Mutations in a nanobody designed against a streptococcal Tdi1 domain protein

The target was a T6SS immunity protein Tdi1 domain-containing protein from Streptococcus.

Target sequence: MSFFNLFKKQKETELFAHFLRKFPPGKQISNISAEQLANYNHRLPQELQDFLLQHGERELADGLLTIINPKDYQGTLNAWLGQDTLDRIPLFKTAFGDLIYYRHLDDTTSDIALLDIHYRQTPVLAYQWQDFFSQLALEDQFTTDLLKQPLYQEAVKSLGPLAPNECYFFTPALVFGGSEQADYLDKGDLLVHHHILQNAV

Starting nanobody, numbered sequentially along the chain: QVQLVESGGGLVQAGGSLRLSCAASGISISSYEMAWYRQDPGKQRALVARIAVYGATYYDDSVKGRFTISRDNAKNTVHLQMNSLKPEDTAVYYCNALLNQNGPSYWGQGTQVTVSS

Computed backbone of the complex, before any changes:
């Protein structure tokens, strides 16, 4: 084993270790198999494939963030993006039904973006995928603003915990004049809610 | 009506510094990826720097380590701090705001930066 390869593996292990310290893994919901990831070969870095294989579909930080099986969310992500592609690969969902996804841009360029279903926006979060785990996700603003941790805590108290296929959402929807307040929260099937929001307006 | 207004350009000697500002009205930049582009005579606009909604930055290799992009969402402004300027940095610099990866974008009028030998 070359020194360069050992050094690279140590950096990548540290990359995910800090992330998982901030977002502790819960019980596994389901397995993710290499067969299920095979369509993402040459798109998704081996390090991220190994991360998905190791953890499977799994709640992080008590359900504030969830590692997802990309196959189960690819369809809804493609519908939001208006593209039938494997170059946009969903990796996480939030308790409020947003998706965090990997973008394969070319053989050497990739990044991480957010699907914000409530404001109907797709901002880039990090311009290199490693920076998402090592920098952006470790910032307090990510947890408080993007993941909405304070509102999540209220949601769990008032509506109860989420089943694995559920998310919290706002009624009325934010784009129709709703508010990010606990009194306006409901919960339900995430993919059904995606479909409702996709066909709204 | 959306407007982006650049300022802070001018003439400076090589090795000097300039700070470009972009003041936005008609939008809240908090939801926008903000960027600076440059245009040389007879050429297409080229990306210089960009800053994501939550603060991640990207720089063209030619300016990395010398230029710093920043955003002030409260003042609705974006800045480009340009240090160690070279004659090759001479161009018109444009502010850009992009809502989504394929969504609407807005451009400023440009500000001239001229770096003398």
């Amino acid at each position: 084993m070359s020194f360069f390869n050992l050094f690279k593996k140590q950096k990548e292990t540290e990359l995910f270790a800090h992330f998982l310290r901030k977002f502790p893994p819960g019980k596994q919901i389901s397995n993710i198999s290499a067969e299920q990831l095979a369509n993402y070969n040459h798109r998704l870095p081996q390090e991220l494939q190994d991360f998905l294989l190791q953890h499977g579909e799994r709640e992080l930080a008590d359900g504030l963030l969830t590692i997802i099986n990309p196959k189960d969310y690819q369809g809804t992500l493609n519908a939001w993006l208006g593209q039938d592609t494997l170059d946009r690969i969903p990796l996480f969902k939030t308790a409020f039904g947003d998706l965090i996804y990997y973008r394969h841009l070319d053989d050497t360029t990739s990044d991480i973006a957010l699907l914000d279903i409530h404001y109907r926006q797709t901002p880039v979060l990090a311009y290199q995928w490693q920076d998402f785990f090592s920098q952006l996700a470790l910032e307090d603003q990510f947890t408080t603003d993007l993941l909405k941790q304070p509102l999540y805590q209220e949601a769990v108290k008032s509506l109860g915990p989420l089943a694995p296929n559920e998310c919290y959402f706002f009624t009325p929807a934010l784009v129709f004049g709703g508010s990010e307040q606990a009194d306006y929260l409901d919960k339900g099937d995430l993919l059904v809610h995606h479909h409702i929001l996709q066909n709204a307006v | 009506q959306v407007q982006l207004v650049e300022s802070g350009g001018g003439l400076v000697q090589a090795g000097g510094s300039l700070r470009l500002s972009c003041a936005a009205s008609g939008i809240s930049i908090s939801s926008y990826e903000m960027a600076w582009y440059r245009q040389d005579p007879g050429k297409q606009r080229a990306l210089v720097a960009r800053i994501a909604v939550y603060g991640a930055t990207y720089y063209d290799d030619s300016v990395k380590g010398r230029f710093t992009i920043s955003r002030d969402n409260a003042k609705n402004t974006v800045h480009l701090q340009m240090n160690s300027l070279k004659p090759e940095d001479t161009a018109v610099y444009y502010c850009n705001a992009l809502l989504n990866q394929n969504g609407p974008s807005y451009w400023g009028q440009g500000t001239q930066v001229t770096v003398s030998s």

All structures and outcomes were computational predictions, and none came from an assay.

In the first trial, the binder was altered by arginine in place of Ser31, a CDR1 residue that only grazed the target's Gln121. Its predicted grip on the target was thereby tightened. Arg31 packed against both Tyr119 and Gln121, probably because its long, flexible side chain could span a gap that serine could not. This variant became the current lead.

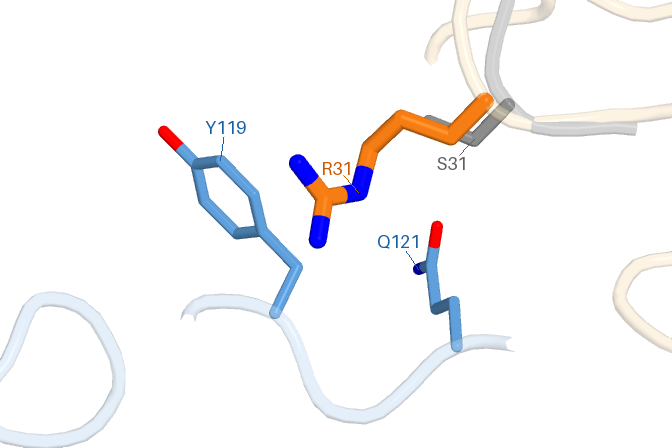
Arginine in place of Ser31 near Tyr119 and Gln121, with the old side chain gray, the new one orange and target residues blue. Each close-up shows one of several predicted models, with close polar atoms joined by dashes; the discussion ignores those that don't recur across predictions.

The second trial put leucine in place of Glu33, a CDR1 residue that packed against the target's Tyr127 and hydrogen-bonded to it. Bearing this substitution, the binder was predicted to bind far less strongly. No reliable bound arrangement emerged. Leucine cannot form a side-chain hydrogen bond, which suggested that the polar contact mattered, and Glu33 was retained.

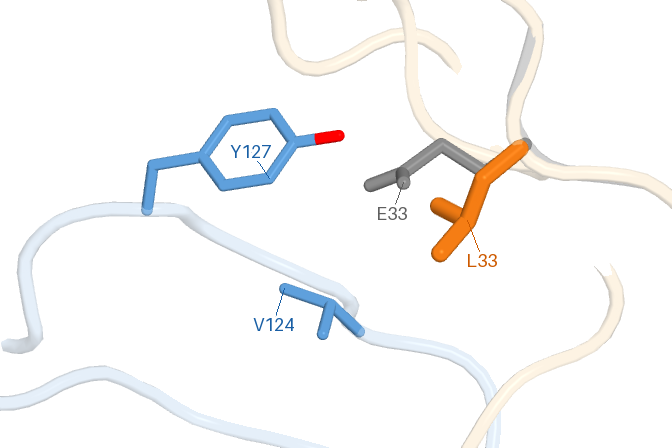
Leucine in place of Glu33, overlaid on the earlier pose, with the target's Val124 and Tyr127.

Glycine was next tried in place of Arg31, which lay against the target's Tyr119 and Gln121. In this binder, the mutation reduced predicted binding. Gly31 made only marginal contact with Gln121, much as serine had, supporting the inference that reach was needed here. Arginine stayed.

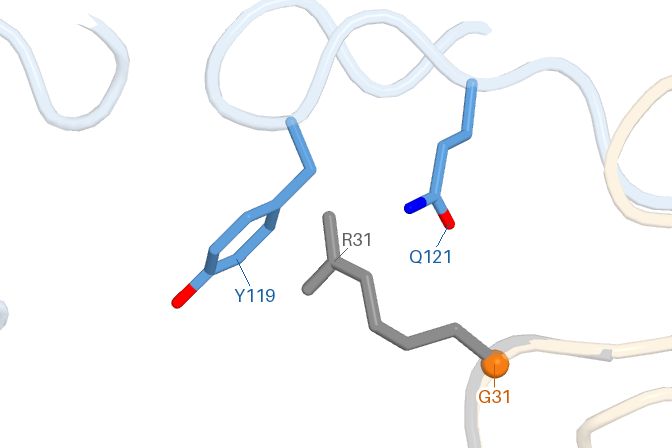
Glycine in place of Arg31, with the target's Tyr119 and Gln121.

The fourth trial introduced glutamate in place of Tyr58, a CDR2 residue resting on the target's Tyr127. The modelled grip was tightened. Glu58 still packed on Tyr127, and the binder's Asn100 gained packing against the target's Thr122. An aromatic ring was apparently unnecessary here, although the contacts did not establish why glutamate was preferred. The variant became the current lead.

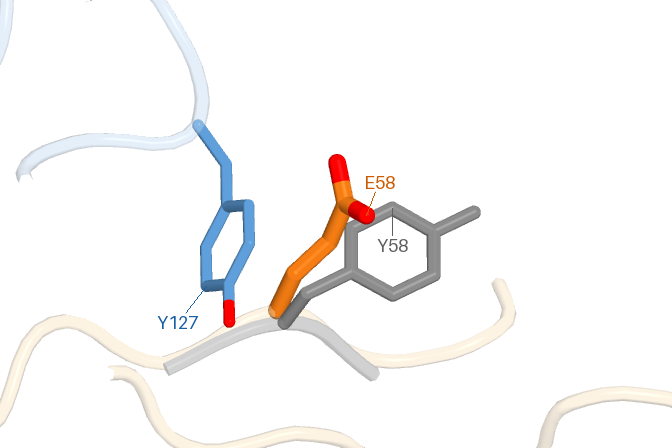
Glutamate in place of Tyr58, with the target's Tyr127.

Tryptophan was then put in place of Arg50, another CDR2 residue packed against the target's Tyr127. With this substitution, the binder was expected to bind much less strongly, and it could not be placed on the target with confidence. Arginine can lay its flat, charged end against an aromatic ring, an arrangement that the rigid, neutral indole may have failed to reproduce. The mutation was dropped.

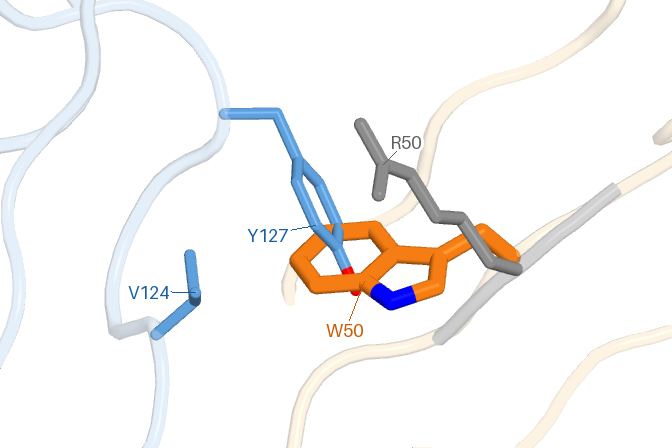
Tryptophan in place of Arg50, overlaid on the earlier pose, with the target's Val124 and Tyr127.

The sixth trial placed tyrosine at the same site, in place of Arg50 and its contact with the target's Tyr127. This mutation sharply reduced computed binding. Again the model found no dependable pose, suggesting that a smaller aromatic ring was no substitute for arginine's shape or charge. The current lead stood.

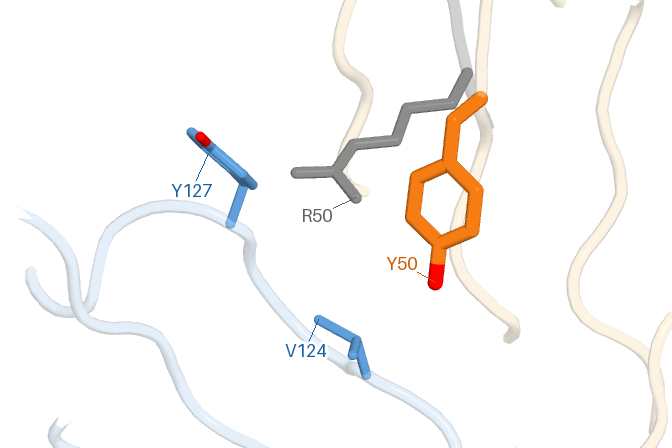
Tyrosine in place of Arg50, with the target's Val124 and Tyr127.

In CDR3, the binder was altered by histidine in place of Gln101, which hydrogen-bonded to the target's Tyr101, Arg103 and Thr122 backbone and packed on Arg103. Its predicted grip was kept about as it was. His101 bonded to the same three residues, reaching Thr122 backbone to backbone, and packed on Arg103 and Thr122, while the binder's Asn100 shifted its packing from Thr122 to Gln121. One polar side chain seemed to stand in for another, and glutamine was kept.

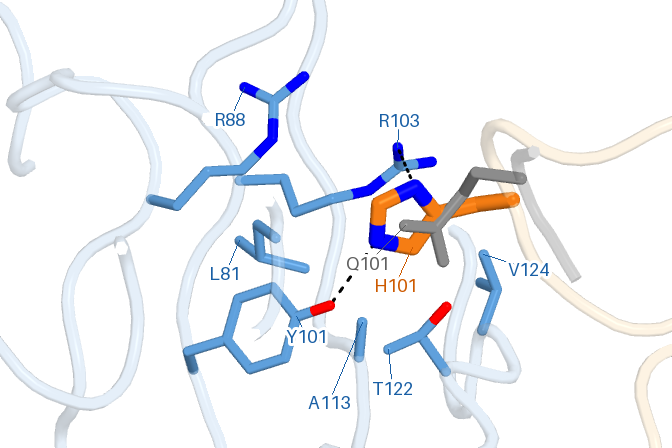
Histidine in place of Gln101, with target residues including Tyr101, Arg103 and Thr122.

The eighth trial put leucine in place of Arg31, the binder's contact with the target's Tyr119 and Gln121. Bearing leucine, the binder was predicted to bind far less strongly. Leu31 merely brushed Gln121, and the binder's Ala56 lost its packing on the target's Tyr127. A shorter, branched, nonpolar side chain probably suited this partly polar patch poorly, though why it fared worse than glycine was unclear. It was not carried forward.

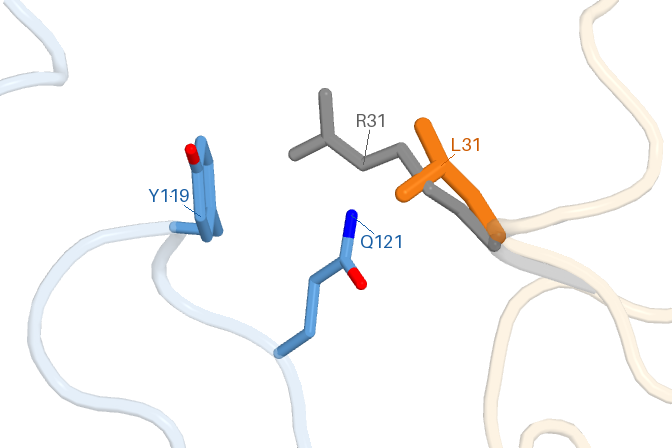
Leucine in place of Arg31, with the target's Tyr119 and Gln121.

Valine was next tried in place of Tyr54, whose ring extended from CDR2 to the target's Leu125, Gln141 and Leu146. The mutation greatly reduced modelled binding. Val54 touched only Leu136, and the binder's Gln101 lost its hydrogen bond to the target's Arg103. Hydrophobic character alone appeared insufficient without the tyrosine's reach, and Tyr54 remained.

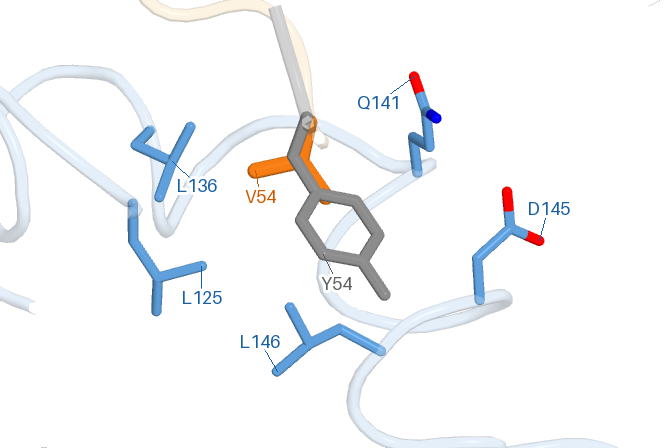
Valine in place of Tyr54, with the target's Leu125, Leu136, Gln141, Asp145 and Leu146.

In the tenth trial, the binder carried tyrosine in place of Arg31, which packed on the target's Tyr119 and Gln121. Its computed grip was loosened. Tyr31 approached both residues but scarcely engaged either, so bulk seemed unable to replace a flexible, charged side chain. The current lead kept arginine.

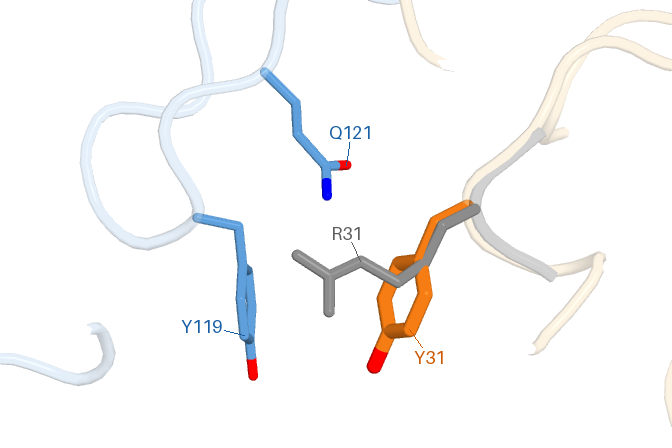
Tyrosine in place of Arg31, with the target's Tyr119 and Gln121.

Methionine was then introduced in place of Ala56, a small CDR2 residue that lay against the target's Tyr127. With this substitution, the binder was predicted to bind more strongly. Met56 packed instead on Leu125 and Ala126 in the same target loop and on the helical residues Asp131, Gln135 and Leu136. Its pliable, nonpolar chain probably filled space between loop and helix that alanine had left empty. This variant became the current lead.

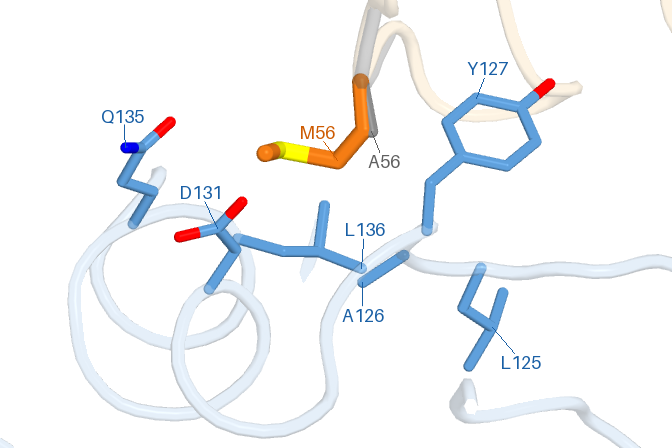
Methionine in place of Ala56, with the target's Leu125, Ala126, Tyr127, Asp131, Gln135 and Leu136.

The twelfth trial put serine in place of Tyr54, which contacted the target's Leu125, Gln141 and Leu146. In this binder, the mutation reduced expected binding. Ser54 hydrogen-bonded to the Leu125 backbone and packed on Leu125 and Leu136, while the binder's Leu99 gained contact with the target's Gln121. The new bond may have softened the loss, but serine, like valine, fell short of Gln141 and Leu146. Tyrosine was retained.

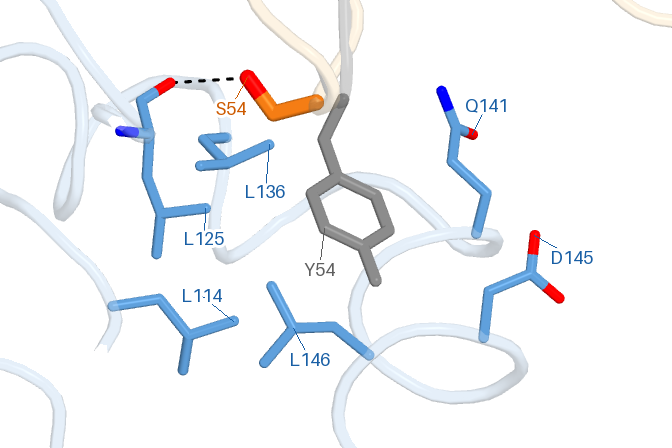
Serine in place of Tyr54, with target residues including Leu125, Leu136, Gln141 and Leu146.

The binder was next altered by serine in place of Asn100, a CDR3 residue hydrogen-bonded to the backbone of the target's Thr122. Its predicted grip was essentially unchanged. Ser100 preserved that bond and packed on Thr122; elsewhere, the binder's Leu99 gained contact with Gln121 and its Met56 lost contact with Leu125. Either small polar residue seemed able to serve, and asparagine stayed.

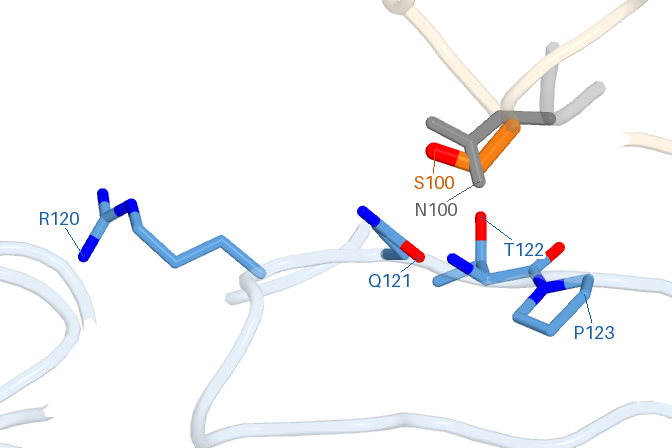
Serine in place of Asn100, with the target's Arg120, Gln121, Thr122 and Pro123.

The fourteenth trial introduced valine in place of Thr57, a CDR2 residue in faint contact with the target's Tyr127. Bearing valine, the binder was modelled to bind with about the same strength. Val57 was equally peripheral, implying that the threonine hydroxyl contributed little. The mutation was not adopted.

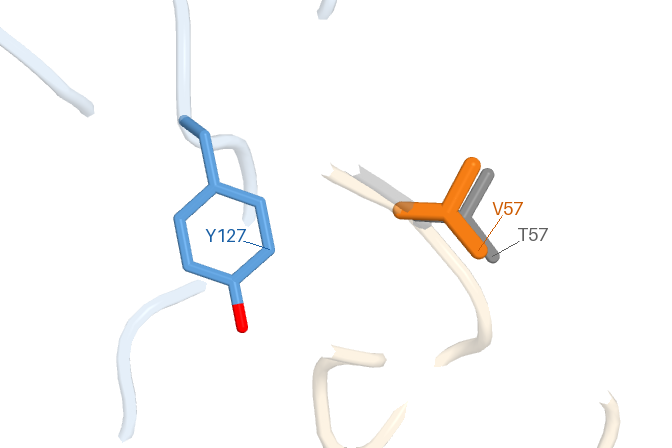
Valine in place of Thr57, with the target's Tyr127.

Asparagine was then tried in place of Tyr32, a CDR1 residue with no persistent target contact. The mutation reduced predicted binding. Asn32 just grazed the target's Gln121, which did not explain the decline. The tyrosine may have supported the loop carrying the binder's Arg31 and Glu33, and it was kept.

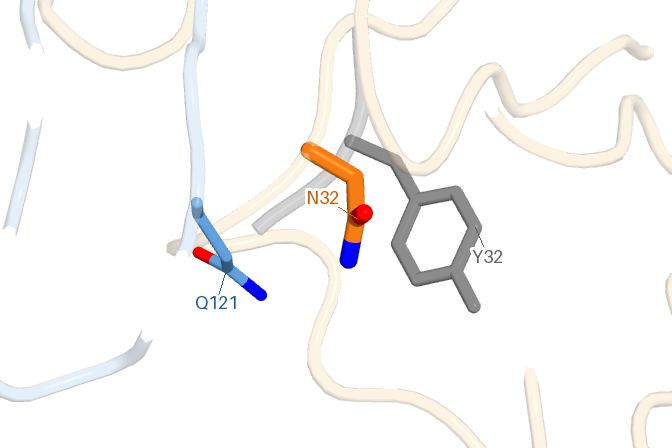
Asparagine in place of Tyr32, with the target's Gln121.

In the sixteenth trial, the binder received threonine in place of Gln101, which in the current lead hydrogen-bonded to the target's Arg103. Its computed grip stayed much as it was. Thr101 packed on Arg103 and formed a backbone-to-backbone hydrogen bond with Thr122, while the binder's Met56 lost contact with Leu125. Since a backbone bond needs no particular side chain, it may help explain this position's tolerance. Glutamine remained.

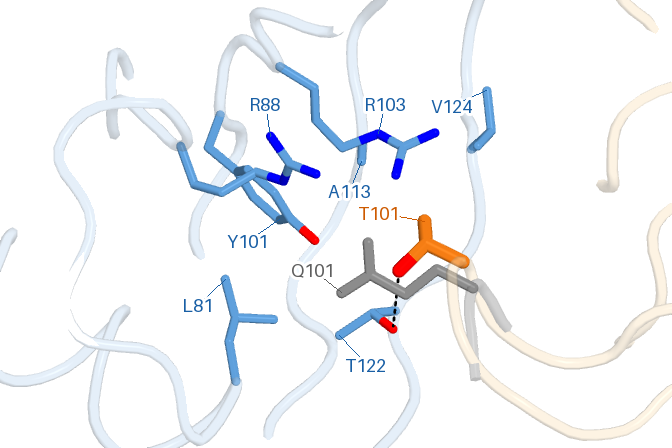
Threonine in place of Gln101, with target residues including Tyr101, Arg103 and Thr122.

Alanine was next put in place of Thr57, at the fringe of the target's Tyr127. With this substitution, the binder was expected to bind with similar strength. Ala57 likewise made only glancing contact, suggesting that neither branching nor polarity mattered much here. The current lead was unchanged.

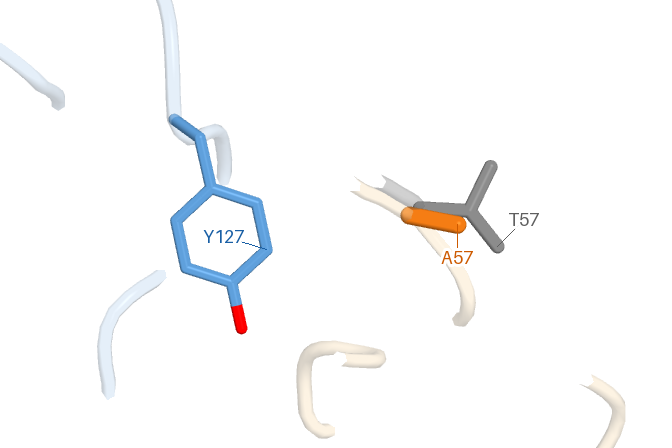
Alanine in place of Thr57, with the target's Tyr127.

The eighteenth trial put serine in place of Arg50, which packed on the target's Tyr127. The mutation severely reduced predicted binding, and no trustworthy pose was obtained. Since a small residue fared as poorly as the two aromatics, crowding alone could not account for the losses, and arginine's combination of length and positive charge was probably what counted. Arg50 was retained.

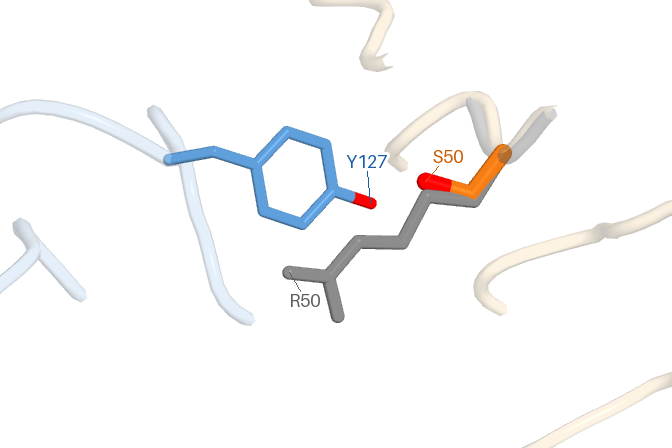
Serine in place of Arg50, overlaid on the earlier pose, with the target's Tyr127.

The best design overall therefore carried arginine in place of Ser31, methionine in place of Ala56 and glutamate in place of Tyr58. Its interface was modelled with confidence, and it was predicted to bind far better than the starting nanobody.

Final sequence: QVQLVESGGGLVQAGGSLRLSCAASGISISRYEMAWYRQDPGKQRALVARIAVYGMTEYDDSVKGRFTISRDNAKNTVHLQMNSLKPEDTAVYYCNALLNQNGPSYWGQGTQVTVSS

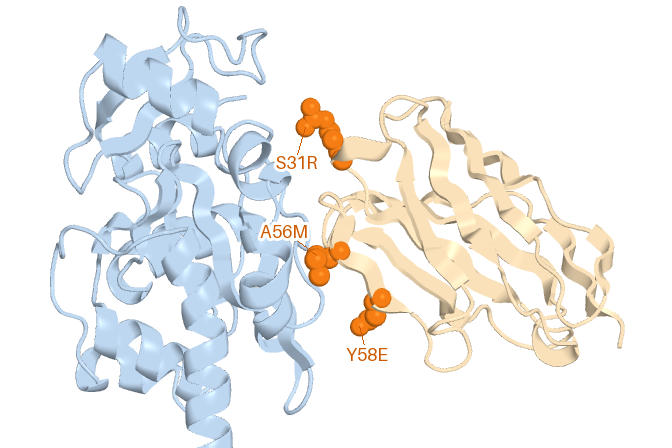
The final complex, with the target pale blue, the binder pale orange and side chains differing from the start as orange spheres.

Taken together, the predictions favored a binder that followed the target loop from Tyr119 to Tyr127. The target's Tyr127 was surrounded by the binder's Glu33, Arg50, Ala52 and Glu58, with hydrogen bonds from Glu33 and through the backbone at Ala52, while the binder's Val53 rested on Pro123. Around this core, the predictions favored long side chains: arginine at binder position 31 to reach Tyr119 and Gln121, tyrosine at 54 to cover Leu125, Gln141 and Leu146, and methionine at 56 to bridge the loop and helix. Glutamate was preferred to tyrosine at 58. Binder positions 100 and 101, facing the target's Thr122 and Arg103, accepted the polar alternatives tried, and position 57 was indifferent among small residues. The changes to avoid, on these predictions, were replacing Arg50, making Glu33 nonpolar, shortening Tyr54, exchanging Arg31 for a short or hydrophobic residue, and removing the ring of Tyr32 despite its lack of steady contact with the target.